Biochemist: The target is the ribonuclease P protein component of Capnocytophaga canimorsus: MKTTDKAFGFPKSEKICSRKQIERLFTQGKKIQLFPLTLVYCSMNDFEQEVHFKVLMSVPKRNFKKAVHRNRIKRLMRENYRLQKQILEQIPDKYGFAFIFQGREMPDFKFVSERMKACFEKFIQEVS

The starting nanobody, numbered sequentially along its chain, is: QVQLVETGGGLVQPGGSLRLSCTASGFIFDINVATWYRQAPGKQRELVAVIIEEYDIINYTDSVRGRFTISRDNTKNMVYLQMNSLKPEDTAVYYCNVGFDDSWGQGTQVTVSS

This is the structural model for those sequences.
């Protein structure tokens, strides 16, 4: 069995678009803060969520006034998620995630990669 | 650190109205989310209203739906709760929160007496 192409995808089904799930995440989610990233997570076992994980990415307008800068940061976060999410395959429950970039300076890919990996490692420790 | 100050509480007769204000200052993480909670004596803090601007979400607990309105002024870091048709069961200390900061203000007391 080969898993290489699915391991690196980020299909629309893994993106949070349910208003009820977004509300749950932002009102009841637990957080892991590893500046400049904050990972918010919440169990979604009680939702009809076909995939194990759904994710959204957020960059506050207060820190980056121009949409082009916010979109570039979101792209960096999505690309890093796409490449790292296989670490989560050991988790049996369903979760929603929000990655929030709280820095005031443009990050590079490697910096986001290191922080996101640390967020996931701590998440696994907290839910295992 | 975010600093939160709630104002606008008071004593009001059933059927009356109050407008609560929340001033947020300091460093605010992820400011797309604002909430109001309340805590009645001997009870746990409960969610009253939430606004999530990035996703155009506004929601309320069932007991206040149609009577309370959450809003915010993004230019002033202000959050509001307009409370109409107040009932004795709305008596509580009201708290706001913005983003995911674990800081809480002192709250503002709302008392609805017959």
């Amino acid at each position: 069995m080969k898993t290489t192409d699915k391991a690196f995808g980020f299909p629309k089904s893994e993106k949070i678009c349910s208003r009820k799930q977004i509300e749950r995440l932002f009102t009841q989610g637990k957080k892991i803060q590893l500046f400049p990233l904050t990972l918010v997570y919440c169990s979604m076992n009680d939702f009809e969520q076909e995939v194990h994980f759904k994710v959204l990415m957020s960059v506050p307008k207060r820190n980056f006034k121009k949409a082009v800068h916010r979109n570039r940061i979101k792209r960096l976060m999505r690309e890093n998620y796409r490449l790292q999410k296989q670490i989560l395959e050991q988790i049996p429950d369903k979760y929603g995630f929000a990655f929030i970039f709280q820095g005031r300076e443009m990050p590079d890919f490697k910096f986001v990669s290191e922080r996101m990996k640390a967020c996931f490692e701590k998440f696994i420790q907290e839910v295992s | 650190q975010v600093q939160l100050v709630e104002t606008g509480g008071g004593l009001v007769q059933p059927g009356g109205s109050l407008r609560l204000s929340c001033t947020a200052s300091g460093f605010i993480f992820d400011i797309n989310v604002a909430t109001w909670y309340r805590q009645a004596p001997g009870k746990q803090r409960e969610l009253v209203a939430v606004i999530i601007e990035e996703y155009d979400i506004i929601n309320y607990t069932d007991s206040v739906r149609g009577r309370f309105t959450i809003s915010r002024d993004n230019t002033k870091n202000m959050v509001y709760l307009q409370m109409n048709s107040l009932k004795p069961e709305d008596t509580a200390v009201y708290y706001c929160n913005v983003g995911f900061d674990d800081s809480w203000g002192q709250g503002t007391q709302v008392t609805v007496s017959s």

Structural biologist: Every structure and binding outcome here is computed, with nothing measured.

Biochemist: The first candidate has leucine in place of Ile57 and glutamine in place of Asn59, both in CDR2. Ile57 packs against target Arg19 and Ile22, and Asn59 hydrogen-bonds to target Glu23. Comment on whether this favours binding.

Structural biologist: It strongly disfavours predicted binding. No reliable pose emerges, so contacts cannot say which change matters.

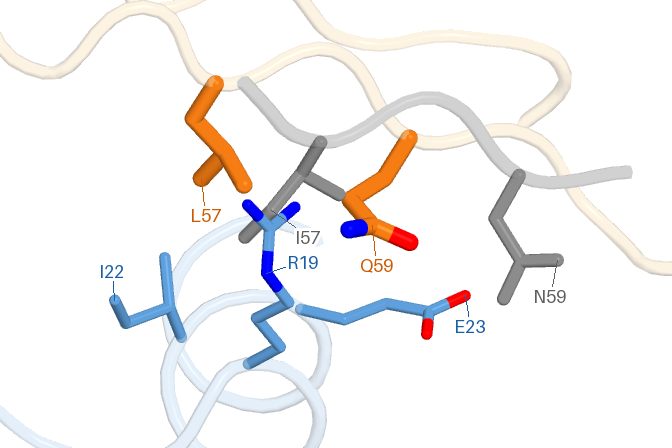
Leucine in place of Ile57 and glutamine in place of Asn59 near Arg19, Ile22 and Glu23, with old side chains gray, new ones orange and target residues blue. Each close-up shows one of several predicted models, with close polar atoms joined by dashes; the discussion ignores those that don't recur across predictions.

Biochemist: In CDR3, take phenylalanine in place of Gly99, which has no stable contact, and serine in place of Asp101, which grazes target Lys31. Should I worry about binding?

Structural biologist: No, it should improve, and this becomes the parent sequence. Phe99 packs against target Phe26, Lys31 and Val40, with a backbone hydrogen bond to Lys31, while Ser101 stays peripheral. The ring plausibly covers greasy surface, though the changes are not separated.

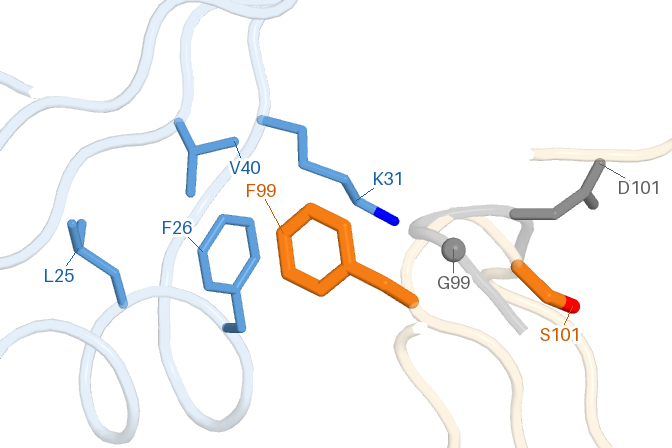
Phenylalanine in place of Gly99 and serine in place of Asp101, with target Phe26, Lys31 and Val40.

Biochemist: The binder's Phe100 rests on target Lys31, Thr38 and Ile100. True or false: leucine in place of Phe100 would boost affinity.

Structural biologist: True, predicted affinity rises, and the parent sequence gains leucine. It packs against target Phe26, Thr27, Gly29 and Lys31, and Phe99 reaches Thr38, although binder Asp102 loses its salt bridge to Lys31. Leucine may fit beside Phe99 better than another ring does.

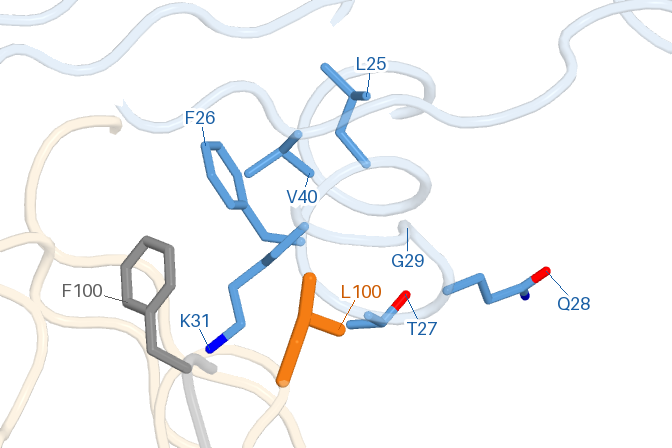
Leucine in place of Phe100 near target Phe26, Thr27, Gly29 and Lys31, with the old binder overlaid on the new pose.

Biochemist: Asp30 in CDR1 touches target Pro60, and Phe99 covers the patch around Phe26 and Val40. How about tyrosine in place of each?

Structural biologist: That disfavours binding in the model. Tyr30 meets target Pro60, Ile100 and Gln102, but Tyr99 lacks the packing on Lys31 and Thr38. Its hydroxyl may suit that patch poorly.

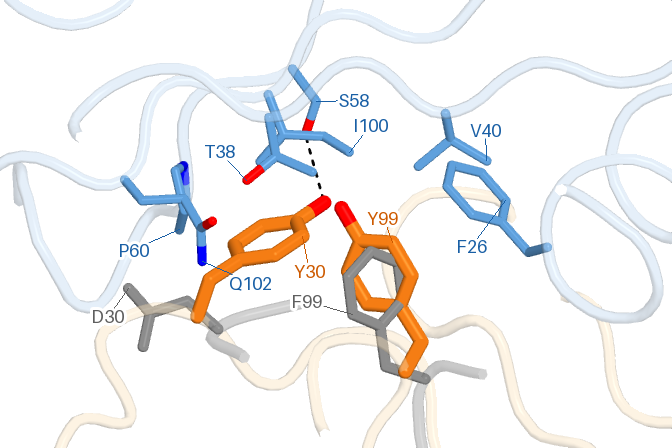
Tyrosine in place of both Asp30 and Phe99, with target Phe26, Thr38, Val40 and Pro60.

Biochemist: I'm worried about proline in place of Ile57, which contacts target Arg19 and Ile22, with asparagine in place of Leu100, which lies against Phe26 and its neighbours. Should I be?

Structural biologist: Yes, predicted binding is far worse, with no trustworthy pose. Proline constrains the backbone and asparagine puts polarity into a packing position, so either could be responsible.

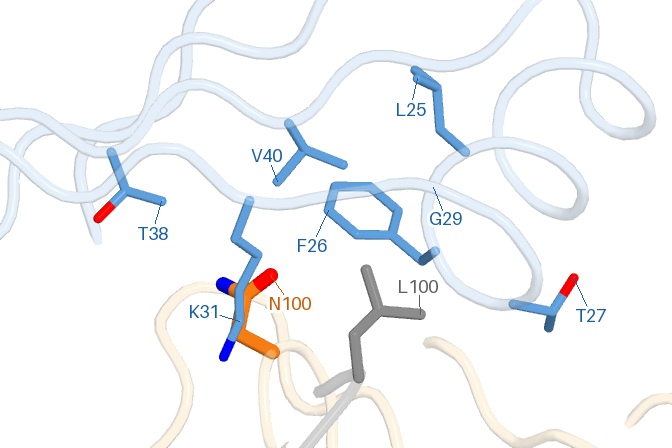
Asparagine in place of Leu100 near target Phe26, Thr27 and Lys31, overlaid on the earlier pose.

Biochemist: True or false: affinity rises with tyrosine in place of Asp30, beside target Pro60, and proline in place of Val50, against target Glu23 and Thr27.

Structural biologist: False, computed affinity stays about level, so the parent sequence stands. Pro50 keeps valine's contacts, and Tyr30 packs on target Phe26, Pro60 and Ile100 and hydrogen-bonds to Ser58. Tolerance of Tyr30 here points toward Tyr99 as the earlier problem.

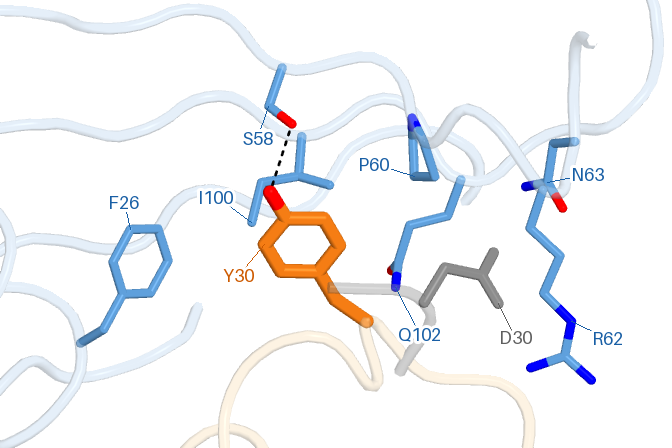
Tyrosine in place of Asp30, with target Phe26, Ser58, Pro60 and Ile100.

Biochemist: Comment on asparagine in place of Asp30 alone, again at target Pro60.

Structural biologist: It is predicted neither to help nor to hurt. Asn30 touches target Gln102 instead, and the negative charge seems dispensable.

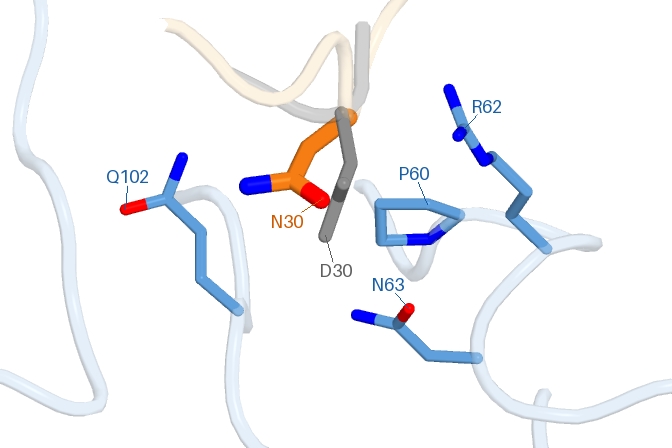
Asparagine in place of Asp30, near target Pro60 and Gln102.

Biochemist: Tyr55 packs on target Ile22 and Leu56, with a backbone hydrogen bond to Arg19, and Asn59 bonds to Glu23. Might serine in place of Tyr55 and phenylalanine in place of Asn59 wreck binding?

Structural biologist: Yes, binding is predicted to worsen greatly. The pose moves, Ser55 only brushes target Leu56, and Phe59 lies on Arg19 and Glu23 without the hydrogen bond. Lost bulk at 55 and added bulk at 59 could both contribute.

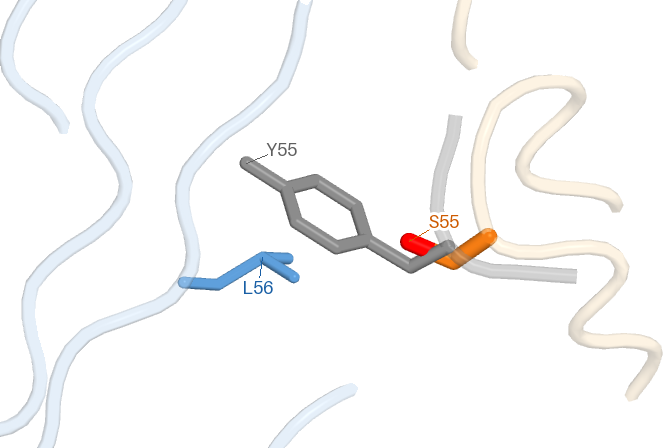
Serine in place of Tyr55 beside target Leu56, with the old binder overlaid on the new pose.

Biochemist: True or false: isoleucine in place of Asn59, the partner of target Glu23, boosts affinity by itself.

Structural biologist: False, modelled affinity falls sharply. Ile59 still touches Glu23 but cannot hydrogen-bond through its side chain, and binder Val50, Ile52 and Tyr55 lose contacts with the same helix. A branched, greasy residue probably fits badly against this charged spot.

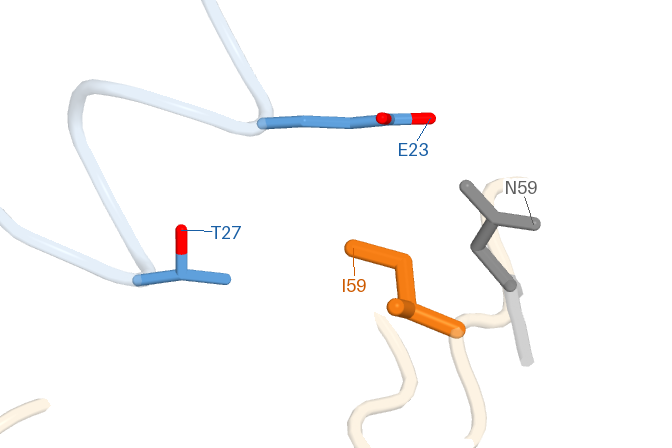
Isoleucine in place of Asn59, with target Glu23 and Thr27.

Biochemist: Phe29 touches target Gln102, and Leu100 touches Phe26, Thr27, Gly29 and Lys31. Does asparagine in place of Phe29, with valine in place of Leu100, favour binding?

Structural biologist: It disfavours predicted binding. Asn29 keeps Gln102 and adds a backbone hydrogen bond to target Arg62, but Val100 only skims Lys31, Gln33 and Gln102. Valine may be too short to reach leucine's site, though it is not tested alone.

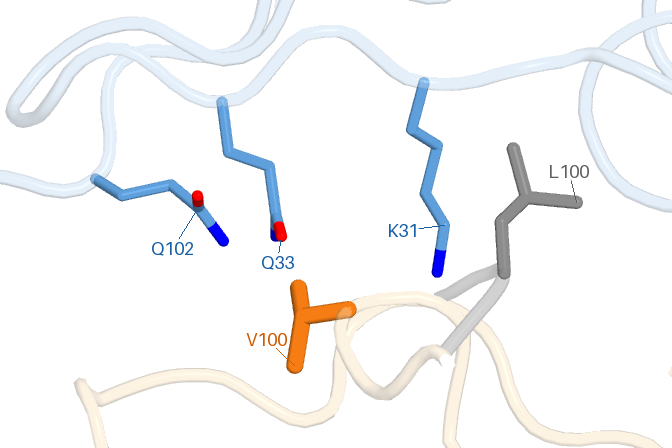
Valine in place of Leu100 near target Lys31, Gln33 and Gln102, with the old binder overlaid on the new pose.

Biochemist: Asp56 makes a backbone hydrogen bond to target Arg19, and Ile57 packs on Arg19 and Ile22. Should tyrosine in place of Asp56 and leucine in place of Ile57 worry me?

Structural biologist: No, they seem to leave predicted binding alone. Tyr56 retains the bond, and Leu57 keeps the packing and adds target Glu23. That makes Gln59 the likelier cause in the first candidate.

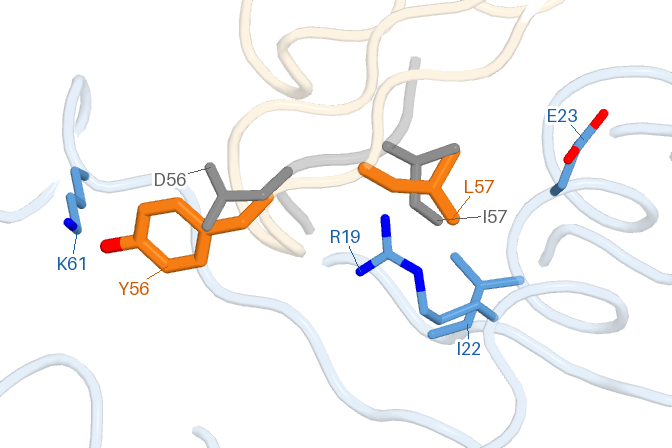
Tyrosine in place of Asp56 and leucine in place of Ile57, with target Arg19, Ile22 and Glu23.

Biochemist: True or false: affinity improves with asparagine in place of Val33, which sits on target Phe26, and glutamine in place of Asp56, bonded to Arg19.

Structural biologist: False, computed affinity goes down. Asn33 still meets Phe26, Gln56 hardly reaches Arg19, and Phe99 slips off target Val40. A polar amide against an aromatic ring is a plausible cost, but either change could matter.

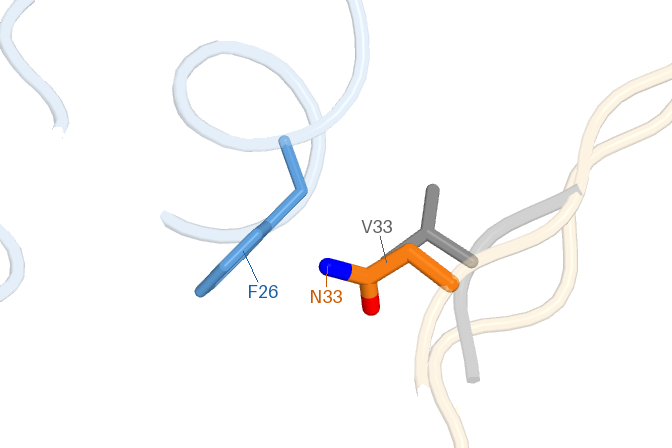
Asparagine in place of Val33, beside target Phe26.

Biochemist: Comment on glycine in place of Asp56 alone, at that backbone bond to target Arg19.

Structural biologist: It makes no clear difference to predicted binding. Glycine keeps the bond, which suggests that this position contributes mainly through its backbone.

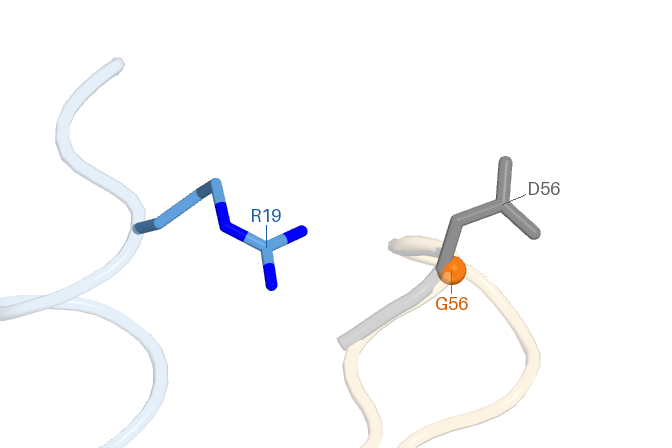
Glycine in place of Asp56, beside target Arg19.

Biochemist: I'm uneasy about leucine in place of Phe29, which packs on target Gln102. Should I be?

Structural biologist: No, modelled binding is about the same. Leucine also packs on Gln102, so a ring appears unnecessary there.

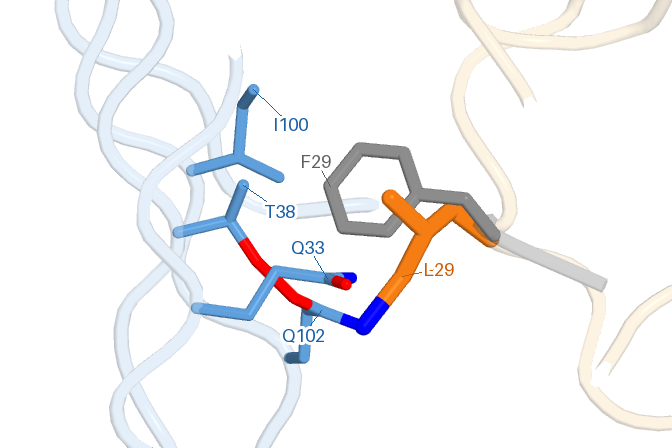
Leucine in place of Phe29, near target Ile100 and Gln102.

Biochemist: True or false: affinity increases with aspartate in place of Asn59, at target Glu23, and leucine in place of Phe99, on the Phe26 and Val40 patch.

Structural biologist: False, predicted affinity stays roughly level. Asp59 sits near the like charge of Glu23 but forms a salt bridge with target Lys20, which may compensate. Leu99 covers less, keeping target Phe26, Ile100 and the backbone bond to Lys31, while Leu100 picks up Val40.

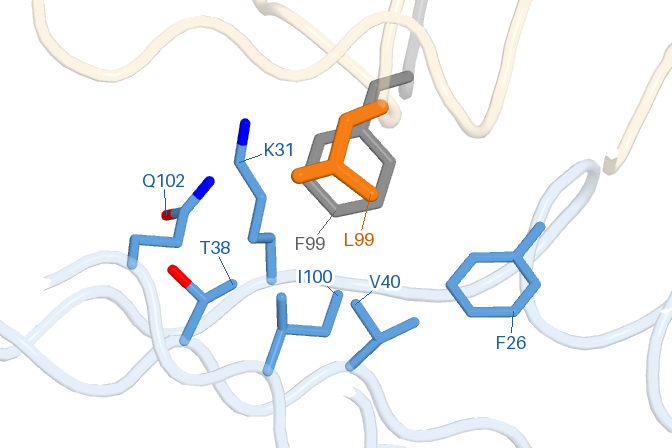
Leucine in place of Phe99, with target Phe26, Lys31, Val40 and Ile100.

Biochemist: Ile31 grazes target Ser58, and Tyr55 contacts Arg19, Ile22 and Leu56. Does glycine in place of Ile31, with phenylalanine in place of Tyr55, favour or disfavour binding?

Structural biologist: Neither, by prediction. Gly31 has no lasting contact, and Phe55 keeps Ile22 and Leu56 without the Arg19 bond. The ring seems to matter more than the hydroxyl.

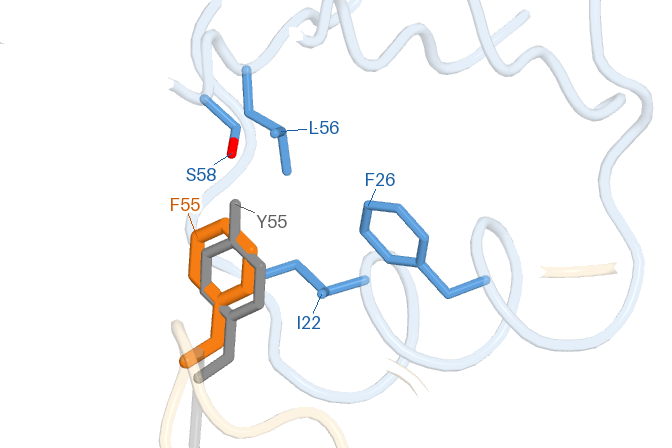
Phenylalanine in place of Tyr55, with target Ile22 and Leu56.

Biochemist: Asn32 brushes target Arg62, and Asp102 now has no stable contact. Could glycine in place of Asn32 and glutamate in place of Asp102 spoil binding?

Structural biologist: No, binding is expected to improve, and both enter the parent sequence. Neither new residue holds a contact, although Leu100 gains target Val40. The contacts leave this gain largely unexplained.

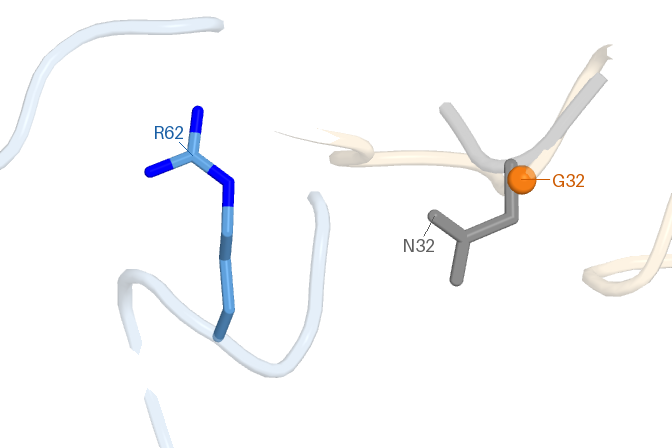
Glycine in place of Asn32, near target Arg62.

Biochemist: True or false: affinity benefits from serine in place of Glu54, which grazes target Ser58, and alanine in place of Ile57, against Arg19 and Ile22.

Structural biologist: False, predicted affinity drops steeply. Ser54 makes no persistent contact, Ala57 scarcely reaches Arg19, and Tyr55 loses its backbone bond. Lost packing at 57 is the likelier cause, though the changes come together.

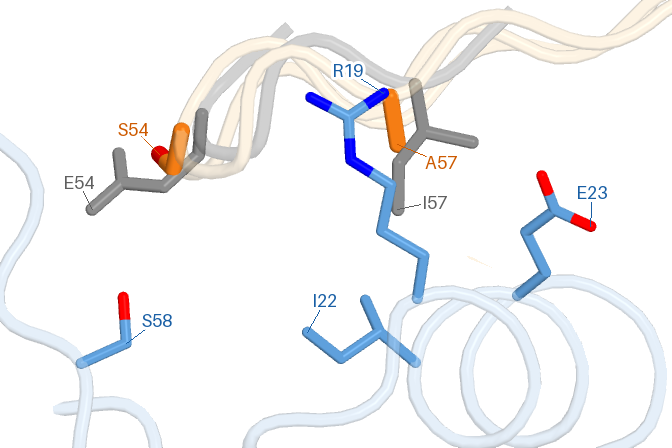
Serine in place of Glu54 and alanine in place of Ile57, with target Arg19, Ile22 and Ser58.

Biochemist: Which sequence comes out best?

Structural biologist: The one carrying Gly32, Phe99, Leu100, Ser101 and Glu102, predicted to bind far better than the start, with a confidently modelled interface: QVQLVETGGGLVQPGGSLRLSCTASGFIFDIGVATWYRQAPGKQRELVAVIIEEYDIINYTDSVRGRFTISRDNTKNMVYLQMNSLKPEDTAVYYCNVFLSESWGQGTQVTVSS

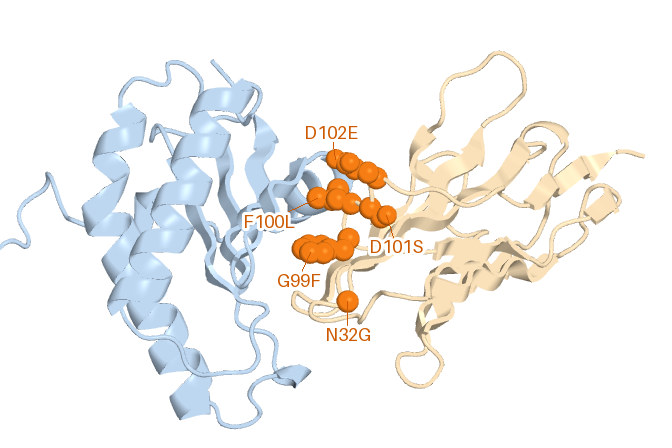
The final complex, with the target pale blue, the binder pale orange and the changed side chains as orange spheres.

Biochemist: What does this target want from a binder?

Structural biologist: The predictions favour nonpolar cover around target Phe26, from binder Val33, Ile52, Phe99 and Leu100. The last two extend onto the strands at Lys31 and Val40, and Phe99 adds a backbone hydrogen bond. Along the target's helix from Arg19 to Thr27, they favour a ring at binder position 55, isoleucine or leucine at 57, and a short polar residue at 59, facing Glu23. Positions 29, 30 and 56 accept some variety.

Isoleucine at 59 is the clearest thing to avoid. On the weaker evidence of paired changes, the predictions also discourage glutamine or phenylalanine there, serine at 55, alanine or proline at 57, asparagine at 33, tyrosine at 99, and valine or asparagine at 100.